The starting design is an antibody Fv modelled against a bacterial target, uncultured bacterium extrachromosomal DNA RGI00060. Every structure and binding outcome here comes from computation, and none from measurement.

Target sequence: MENNSFNYEIVEHIGTLKQAGNITTELNIISFNGGEPKYDLRKWDKPANRMYKGISLSKEEIKTLKDLLNEIKL

Starting design: VH: EVQLVQSGAEVKKPGESLKISCKGSGYKISRYPPGWVRQMPGEGLEWLGIIITYYSETKYSPSFQGQVTISVDKSINTAYLHWSSLKASDTAMYFCARATIRISGGDIAFYIKNPWGQGTLVTVSS VL: EIQMTQSPSTLSASVGDRVTITCRASQSVSNWLAWYQQKPGKAPKLLIYKASSLESGVPSRFSASGSGTEFTLTISGLQPDDFATYYCQQEYYSDVAFGQGTKVEIK

Numbering is sequential along each chain and follows no antibody scheme. Binder residues are marked VH or VL.

CDR-H3 lies along a target strand, with backbone hydrogen bonds from VH I101 to target I10 and from VH I103 to target Y8. VH T100, R102, Y111 and K113 gather around target E9. In CDR-H1, VH R31 and Y32 meet target E12. In CDR-H2, VH Y54 rests against target I10 and H13, and VH Y55 against target K46 and N49. VL K50 hydrogen-bonds to the backbone of target G34.

Each mutant is built on and compared with the reference, the best design so far, which is initially this Fv.

## VH Y54L

Problem: Is VH Y54L predicted to strengthen or weaken binding?

Solution: It is predicted to weaken it greatly. Tyrosine lies against target I10 and H13, whereas the leucine mutant cannot be placed reliably. A smaller, branched side chain may be a poor substitute for the flat ring.

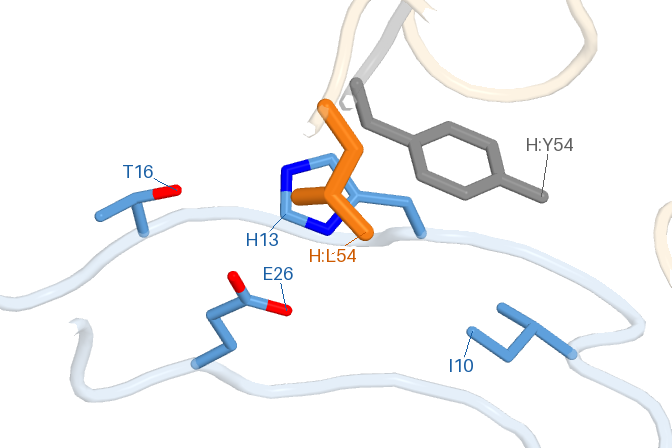
VH Y54L, with the old side chain gray, the new one orange, and target I10, H13, T16 and E26 blue. In every panel, a dashed line is a polar contact in that particular model; the discussion ignores those that don't recur across predictions.

## VH R31Y

Problem: Could you tell me whether VH R31Y loses or gains predicted affinity?

Solution: It loses a great deal. Arginine forms a salt bridge with target E12 and a backbone hydrogen bond with target H13. Tyrosine cannot supply the charge, which may explain why no dependable complex emerges.

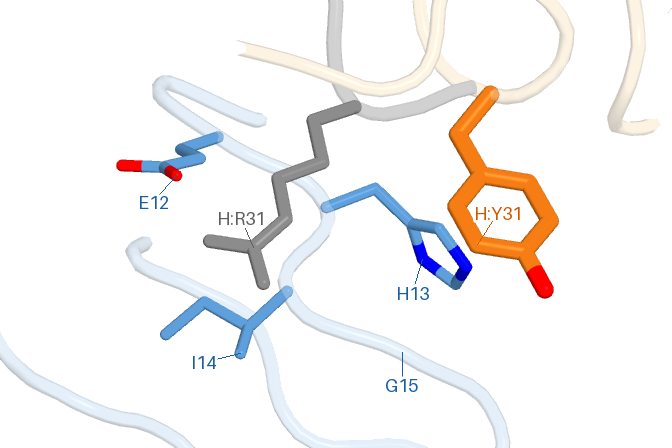
VH R31Y overlaid on the reference pose, near target E12, H13 and I14.

## VH T100N and R102F

Problem: Good or bad for predicted binding: VH T100N with VH R102F?

Solution: Very bad. Threonine hydrogen-bonds to target E9 and touches target V11, while arginine lies against target N7 and E9. The mutant's placement is uncertain. Losing a positive charge near glutamate could hurt, but the two effects cannot be separated.

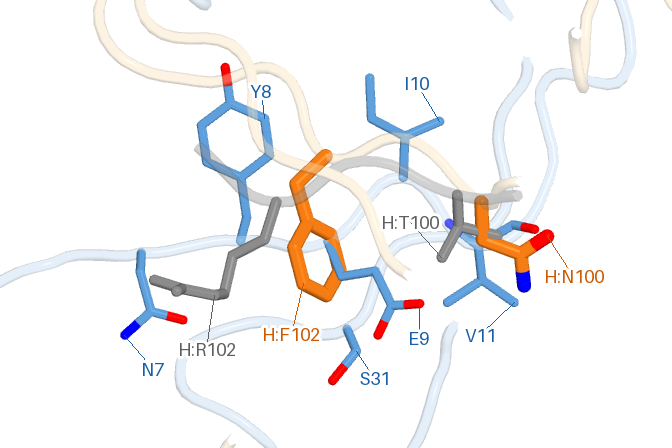
VH T100N and R102F overlaid on the reference pose, near target N7, E9 and V11.

## VH Y54H and I103F

Problem: Should VH Y54H with VH I103F strengthen or weaken modelled binding?

Solution: The pair is predicted to weaken it. The original residues cover target I10, H13 and Y8, and the new contacts are unclear. Either the smaller histidine or the bulkier phenylalanine could spoil the fit.

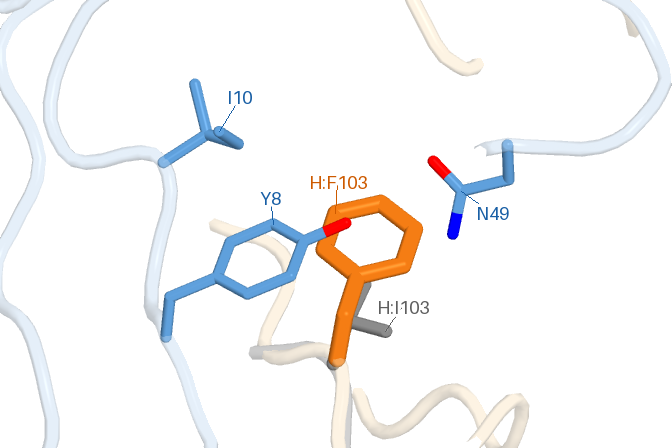
VH I103F near target Y8, I10 and N49.

## VL V29I

Problem: Does VL V29I lose or gain predicted affinity relative to the reference?

Solution: It gains, and becomes the reference. Neither valine nor isoleucine keeps in contact with the target from this CDR-L1 position, so the contacts do not explain the improvement.

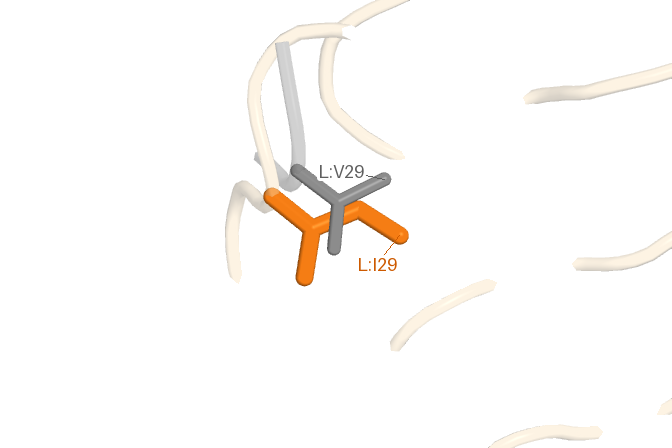
VL V29I, with no target residue close enough to draw.

## VH Y54E and VL W32Y

Problem: Is VH Y54E with VL W32Y good or bad for computed binding?

Solution: Very bad. VH Y54 sits against target I10 and H13, while VL W32 in CDR-L1 only grazes target N7. The mutant has no trustworthy placement. Losing the VH ring is a plausible cause, given VH Y54L, although the VL change may contribute.

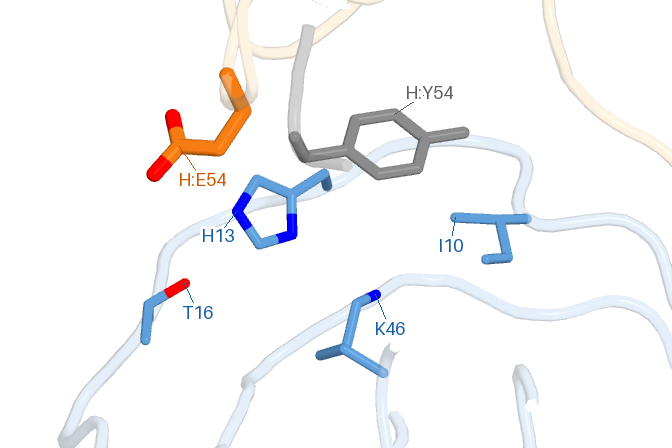
VH Y54E near target I10, H13 and K46.

## VH Y32H and R102A

Problem: Is VH Y32H with VH R102A expected to strengthen or weaken binding?

Solution: It is expected to weaken it. Tyrosine hydrogen-bonds to target E12, and arginine touches target N7. The shorter replacements may not reach these partners, but the modelled complex is too uncertain to tell.

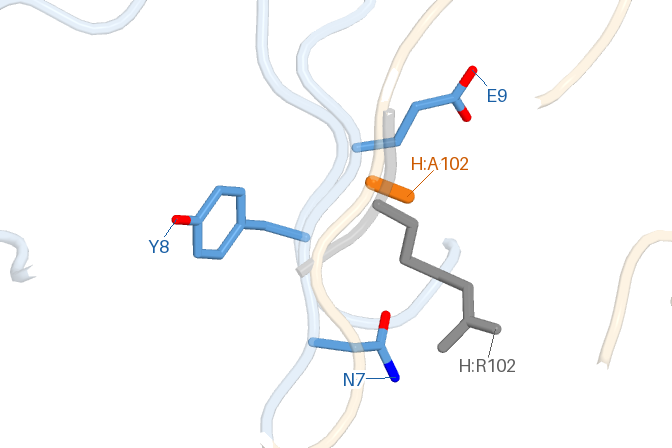
VH R102A near target N7, Y8 and E9.

## VH I101R and K113N

Problem: Does predicted affinity fall or rise with VH I101R and K113N?

Solution: It falls sharply. Isoleucine pairs with target I10 through its backbone and nestles against it, while lysine forms a salt bridge with target E9. The mutant puts charge at a hydrophobic contact and removes it from an acidic one. Either could account for the lack of a convincing complex.

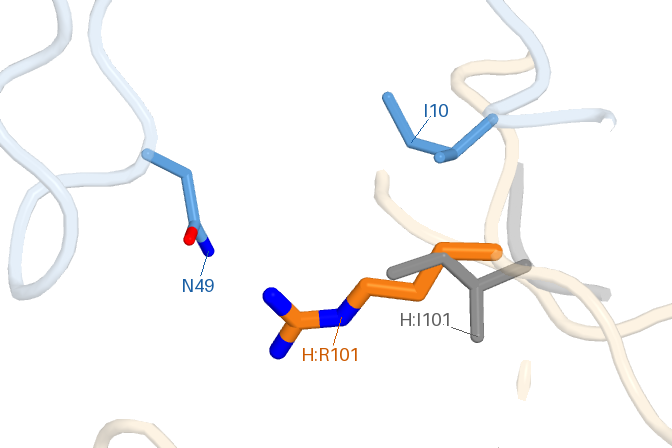
VH I101R overlaid on the reference pose, near target I10 and N49.

## VH R102H

Problem: Good or bad for modelled binding: VH R102H?

Solution: Very bad. Arginine touches target N7 from between the two strand-pairing residues of CDR-H3. With histidine, the Fv's position becomes doubtful. Arginine's reach, or its charge near target E9, probably matters.

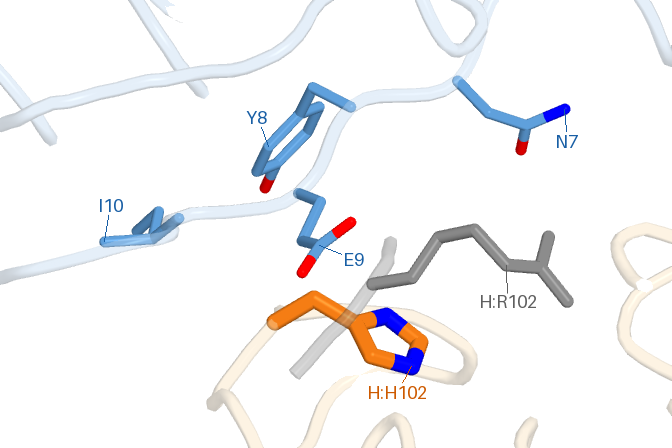
VH R102H near target N7, Y8 and E9.

## VH Y55D and Y111W

Problem: Is VH Y55D with VH Y111W predicted to tighten or loosen binding?

Solution: It is predicted to loosen it considerably. VH Y55 leans on target K46 and N49, and VH Y111 on target E9. The new contacts cannot be read reliably. Aspartate may offer too little surface, or tryptophan too much bulk.

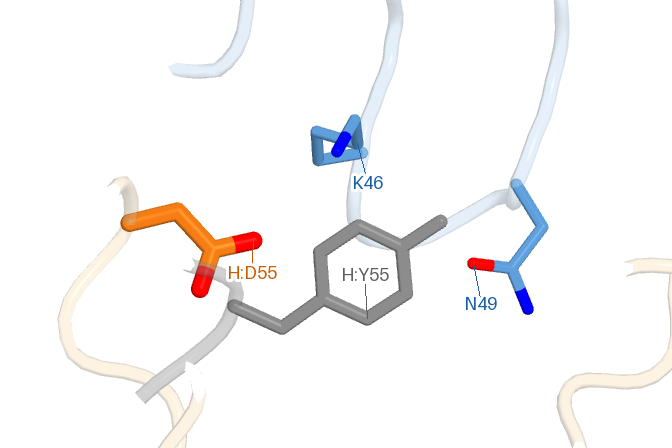
VH Y55D near target K46 and N49.

## VH R102A and Y111F

Problem: Can you say whether VH R102A with VH Y111F loses or gains computed affinity?

Solution: It loses heavily. The mutant trims the side chain touching target N7 and removes the hydroxyl from the ring beside target E9, leaving no well-defined complex. This fits a need for VH R102 without isolating it.

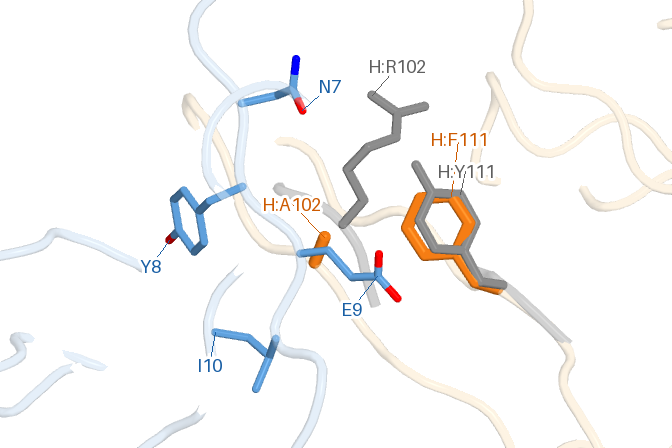
VH R102A and Y111F overlaid on the reference pose, near target N7, Y8 and E9.

## VH T100I and S104N

Problem: Good or bad for predicted binding: VH T100I with VH S104N?

Solution: Bad. Threonine hydrogen-bonds to target E9, and serine rests against target N7. Isoleucine's lack of a hydroxyl is one possible cause, but two substitutions and an uncertain placement leave the matter open.

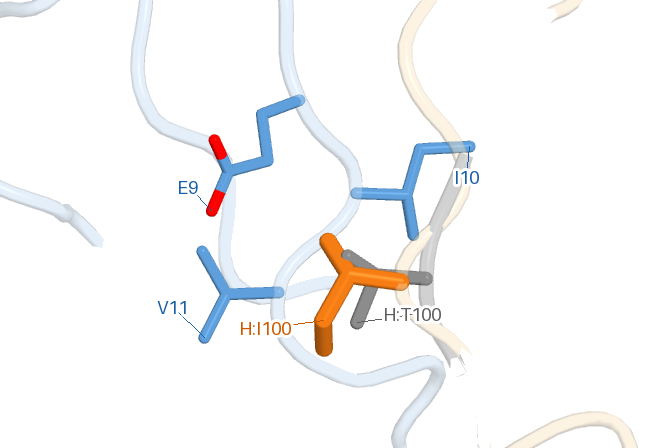
VH T100I near target E9, I10 and V11.

## VH P34V and VL Y92N

Problem: Is VH P34V with VL Y92N predicted to strengthen or weaken binding?

Solution: It is predicted to strengthen it greatly, and both substitutions join VL V29I in the reference. Neither position, in CDR-H1 and CDR-L3 respectively, holds a lasting target contact before or after. Elsewhere, VH Y55 leaves target N49 to lie against target E26 and hydrogen-bond with it. VH Y54 loses contact with target I10, and VH R31 loses a hydrogen bond to the backbone of target I14. The loops may have settled differently, but neither substitution can be credited alone.

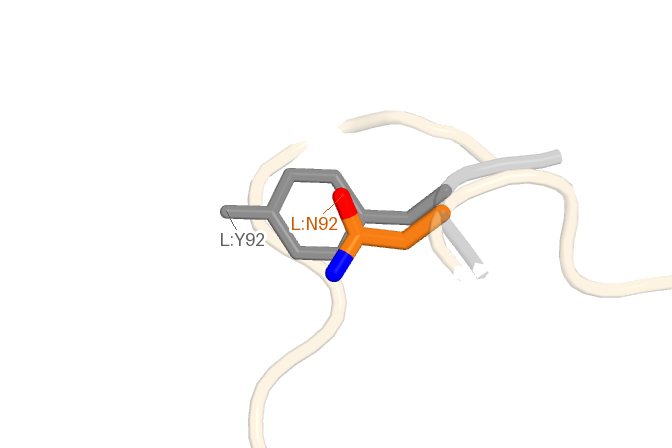
VL Y92N, with no target residue close enough to draw.

## VH R31S and S104G

Problem: Does VH R31S with VH S104G lose or gain modelled affinity?

Solution: It loses a great deal. Arginine spans target E12, H13 and I14, whereas VH S104 only brushes target F6 and N7. The mutant cannot be positioned with confidence. The missing salt bridge to target E12 is a likely factor, though glycine could also loosen CDR-H3.

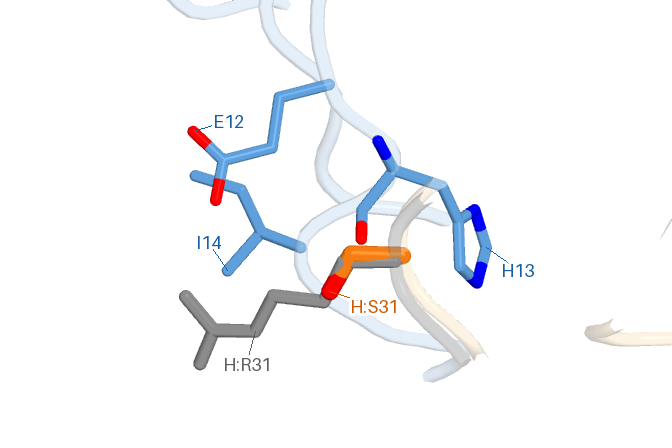
VH R31S overlaid on the reference pose, near target E12, H13 and I14.

## VH R31D

Problem: Is VH R31D good or bad for expected binding?

Solution: Very bad. A short, negative side chain replaces the salt-bridge partner of target E12, and no credible arrangement results. Repulsion may contribute, but tyrosine, serine and aspartate all lack arginine's positive charge, suggesting a shared cause.

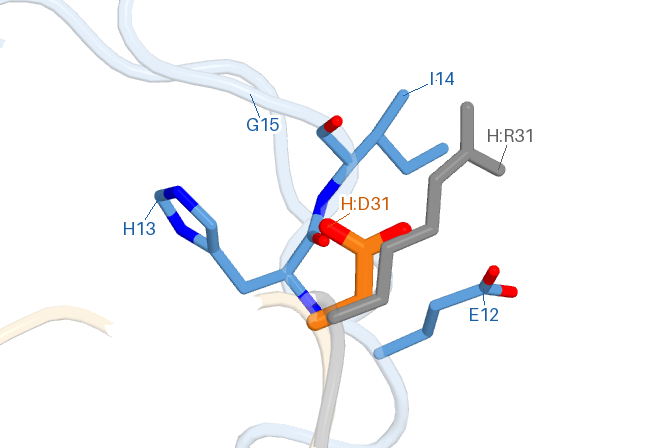
VH R31D overlaid on the reference pose, near target E12, H13 and I14.

## VH I101Y and VL W32T

Problem: Should VH I101Y with VL W32T strengthen or weaken computed binding?

Solution: The pair is predicted to weaken it. Tyrosine keeps both the backbone hydrogen bond and the packing with target I10, while threonine gives up tryptophan's faint contact with target N7. Target E9 also loses its salt bridge with VH K113 and its packing against VH T100. That disturbance may explain the decline, whichever substitution causes it.

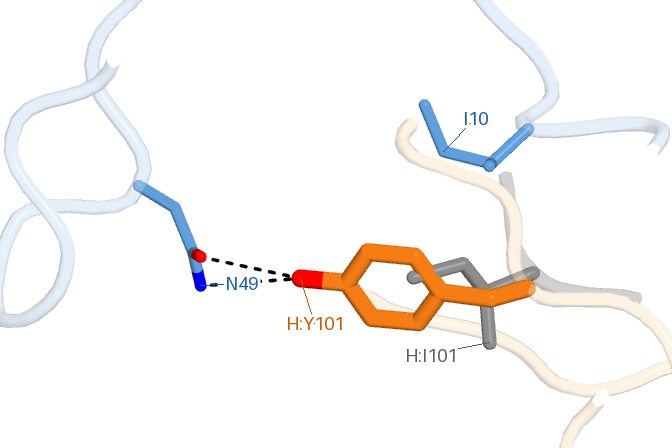
VH I101Y near target I10 and N49.

## VL E55Q

Problem: Could you tell me whether VL E55Q loses or gains predicted affinity?

Solution: Neither; it stays about the same, and the reference is unchanged. This CDR-L2 position has no persistent target contact as glutamate or as glutamine.

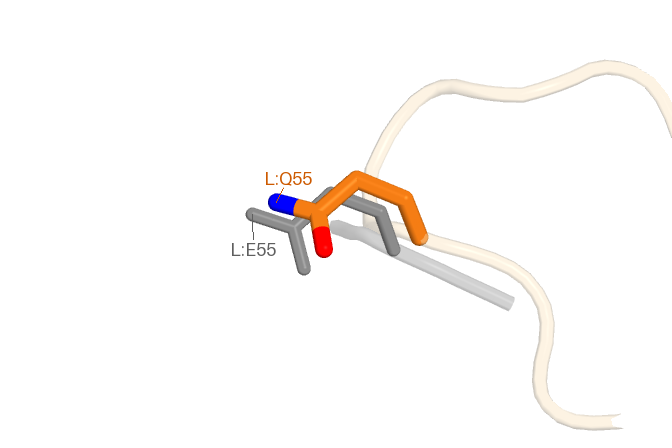
VL E55Q, with no target residue close enough to draw.

## VH Y111R and VL E55Q

Problem: Good or bad for predicted binding: VH Y111R with VL E55Q?

Solution: Good, and both enter the reference. Arginine lies against target E9 as tyrosine does, and adds a salt bridge to it. VL Q55 still makes no lasting target contact. Since VL E55Q alone changes little, the new charge pair probably supplies the gain.

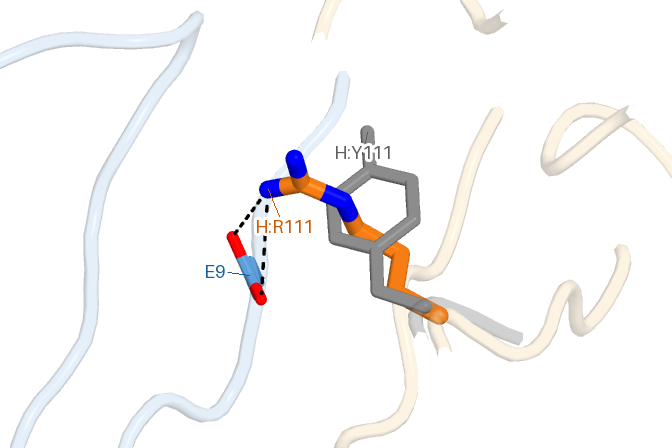
VH Y111R beside target E9.

## What the target wants

The best design overall carries VH P34V and Y111R with VL V29I, E55Q and Y92N. It is predicted to bind far better than the start, through a confidently modelled interface.

Final design: VH: EVQLVQSGAEVKKPGESLKISCKGSGYKISRYPVGWVRQMPGEGLEWLGIIITYYSETKYSPSFQGQVTISVDKSINTAYLHWSSLKASDTAMYFCARATIRISGGDIAFRIKNPWGQGTLVTVSS VL: EIQMTQSPSTLSASVGDRVTITCRASQSISNWLAWYQQKPGKAPKLLIYKASSLQSGVPSRFSASGSGTEFTLTISGLQPDDFATYYCQQENYSDVAFGQGTKVEIK

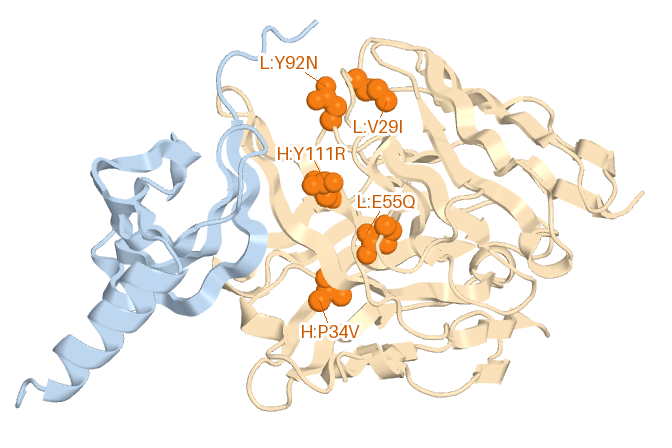
The whole final complex, with the target pale blue, the binder pale orange and side chains that differ from the start as orange spheres.

The predictions favor a CDR-H3 that pairs with the target's backbone, joining VH I101, I103 and G105 to target I10, Y8 and F6. They favor positive side chains at the strand's glutamates: VH R111 and K113 for target E9, and VH R31 for target E12. The hydroxyl-bearing VH T100 and Y32 add hydrogen bonds to those same glutamates, and a long arginine is preferred at VH 102.

Tyrosines appear to suit CDR-H2, with VH Y54 on target H13 and VH Y55 against target E26 and K46. The predictions argue against removing the VH Y54 ring or the arginines at VH 31 and 102. They also caution against enlarging the strand-pairing isoleucines, though that evidence comes only from double mutants. Finally, they favor exploring loop positions outside the contact surface, where substitutions may improve the fit indirectly.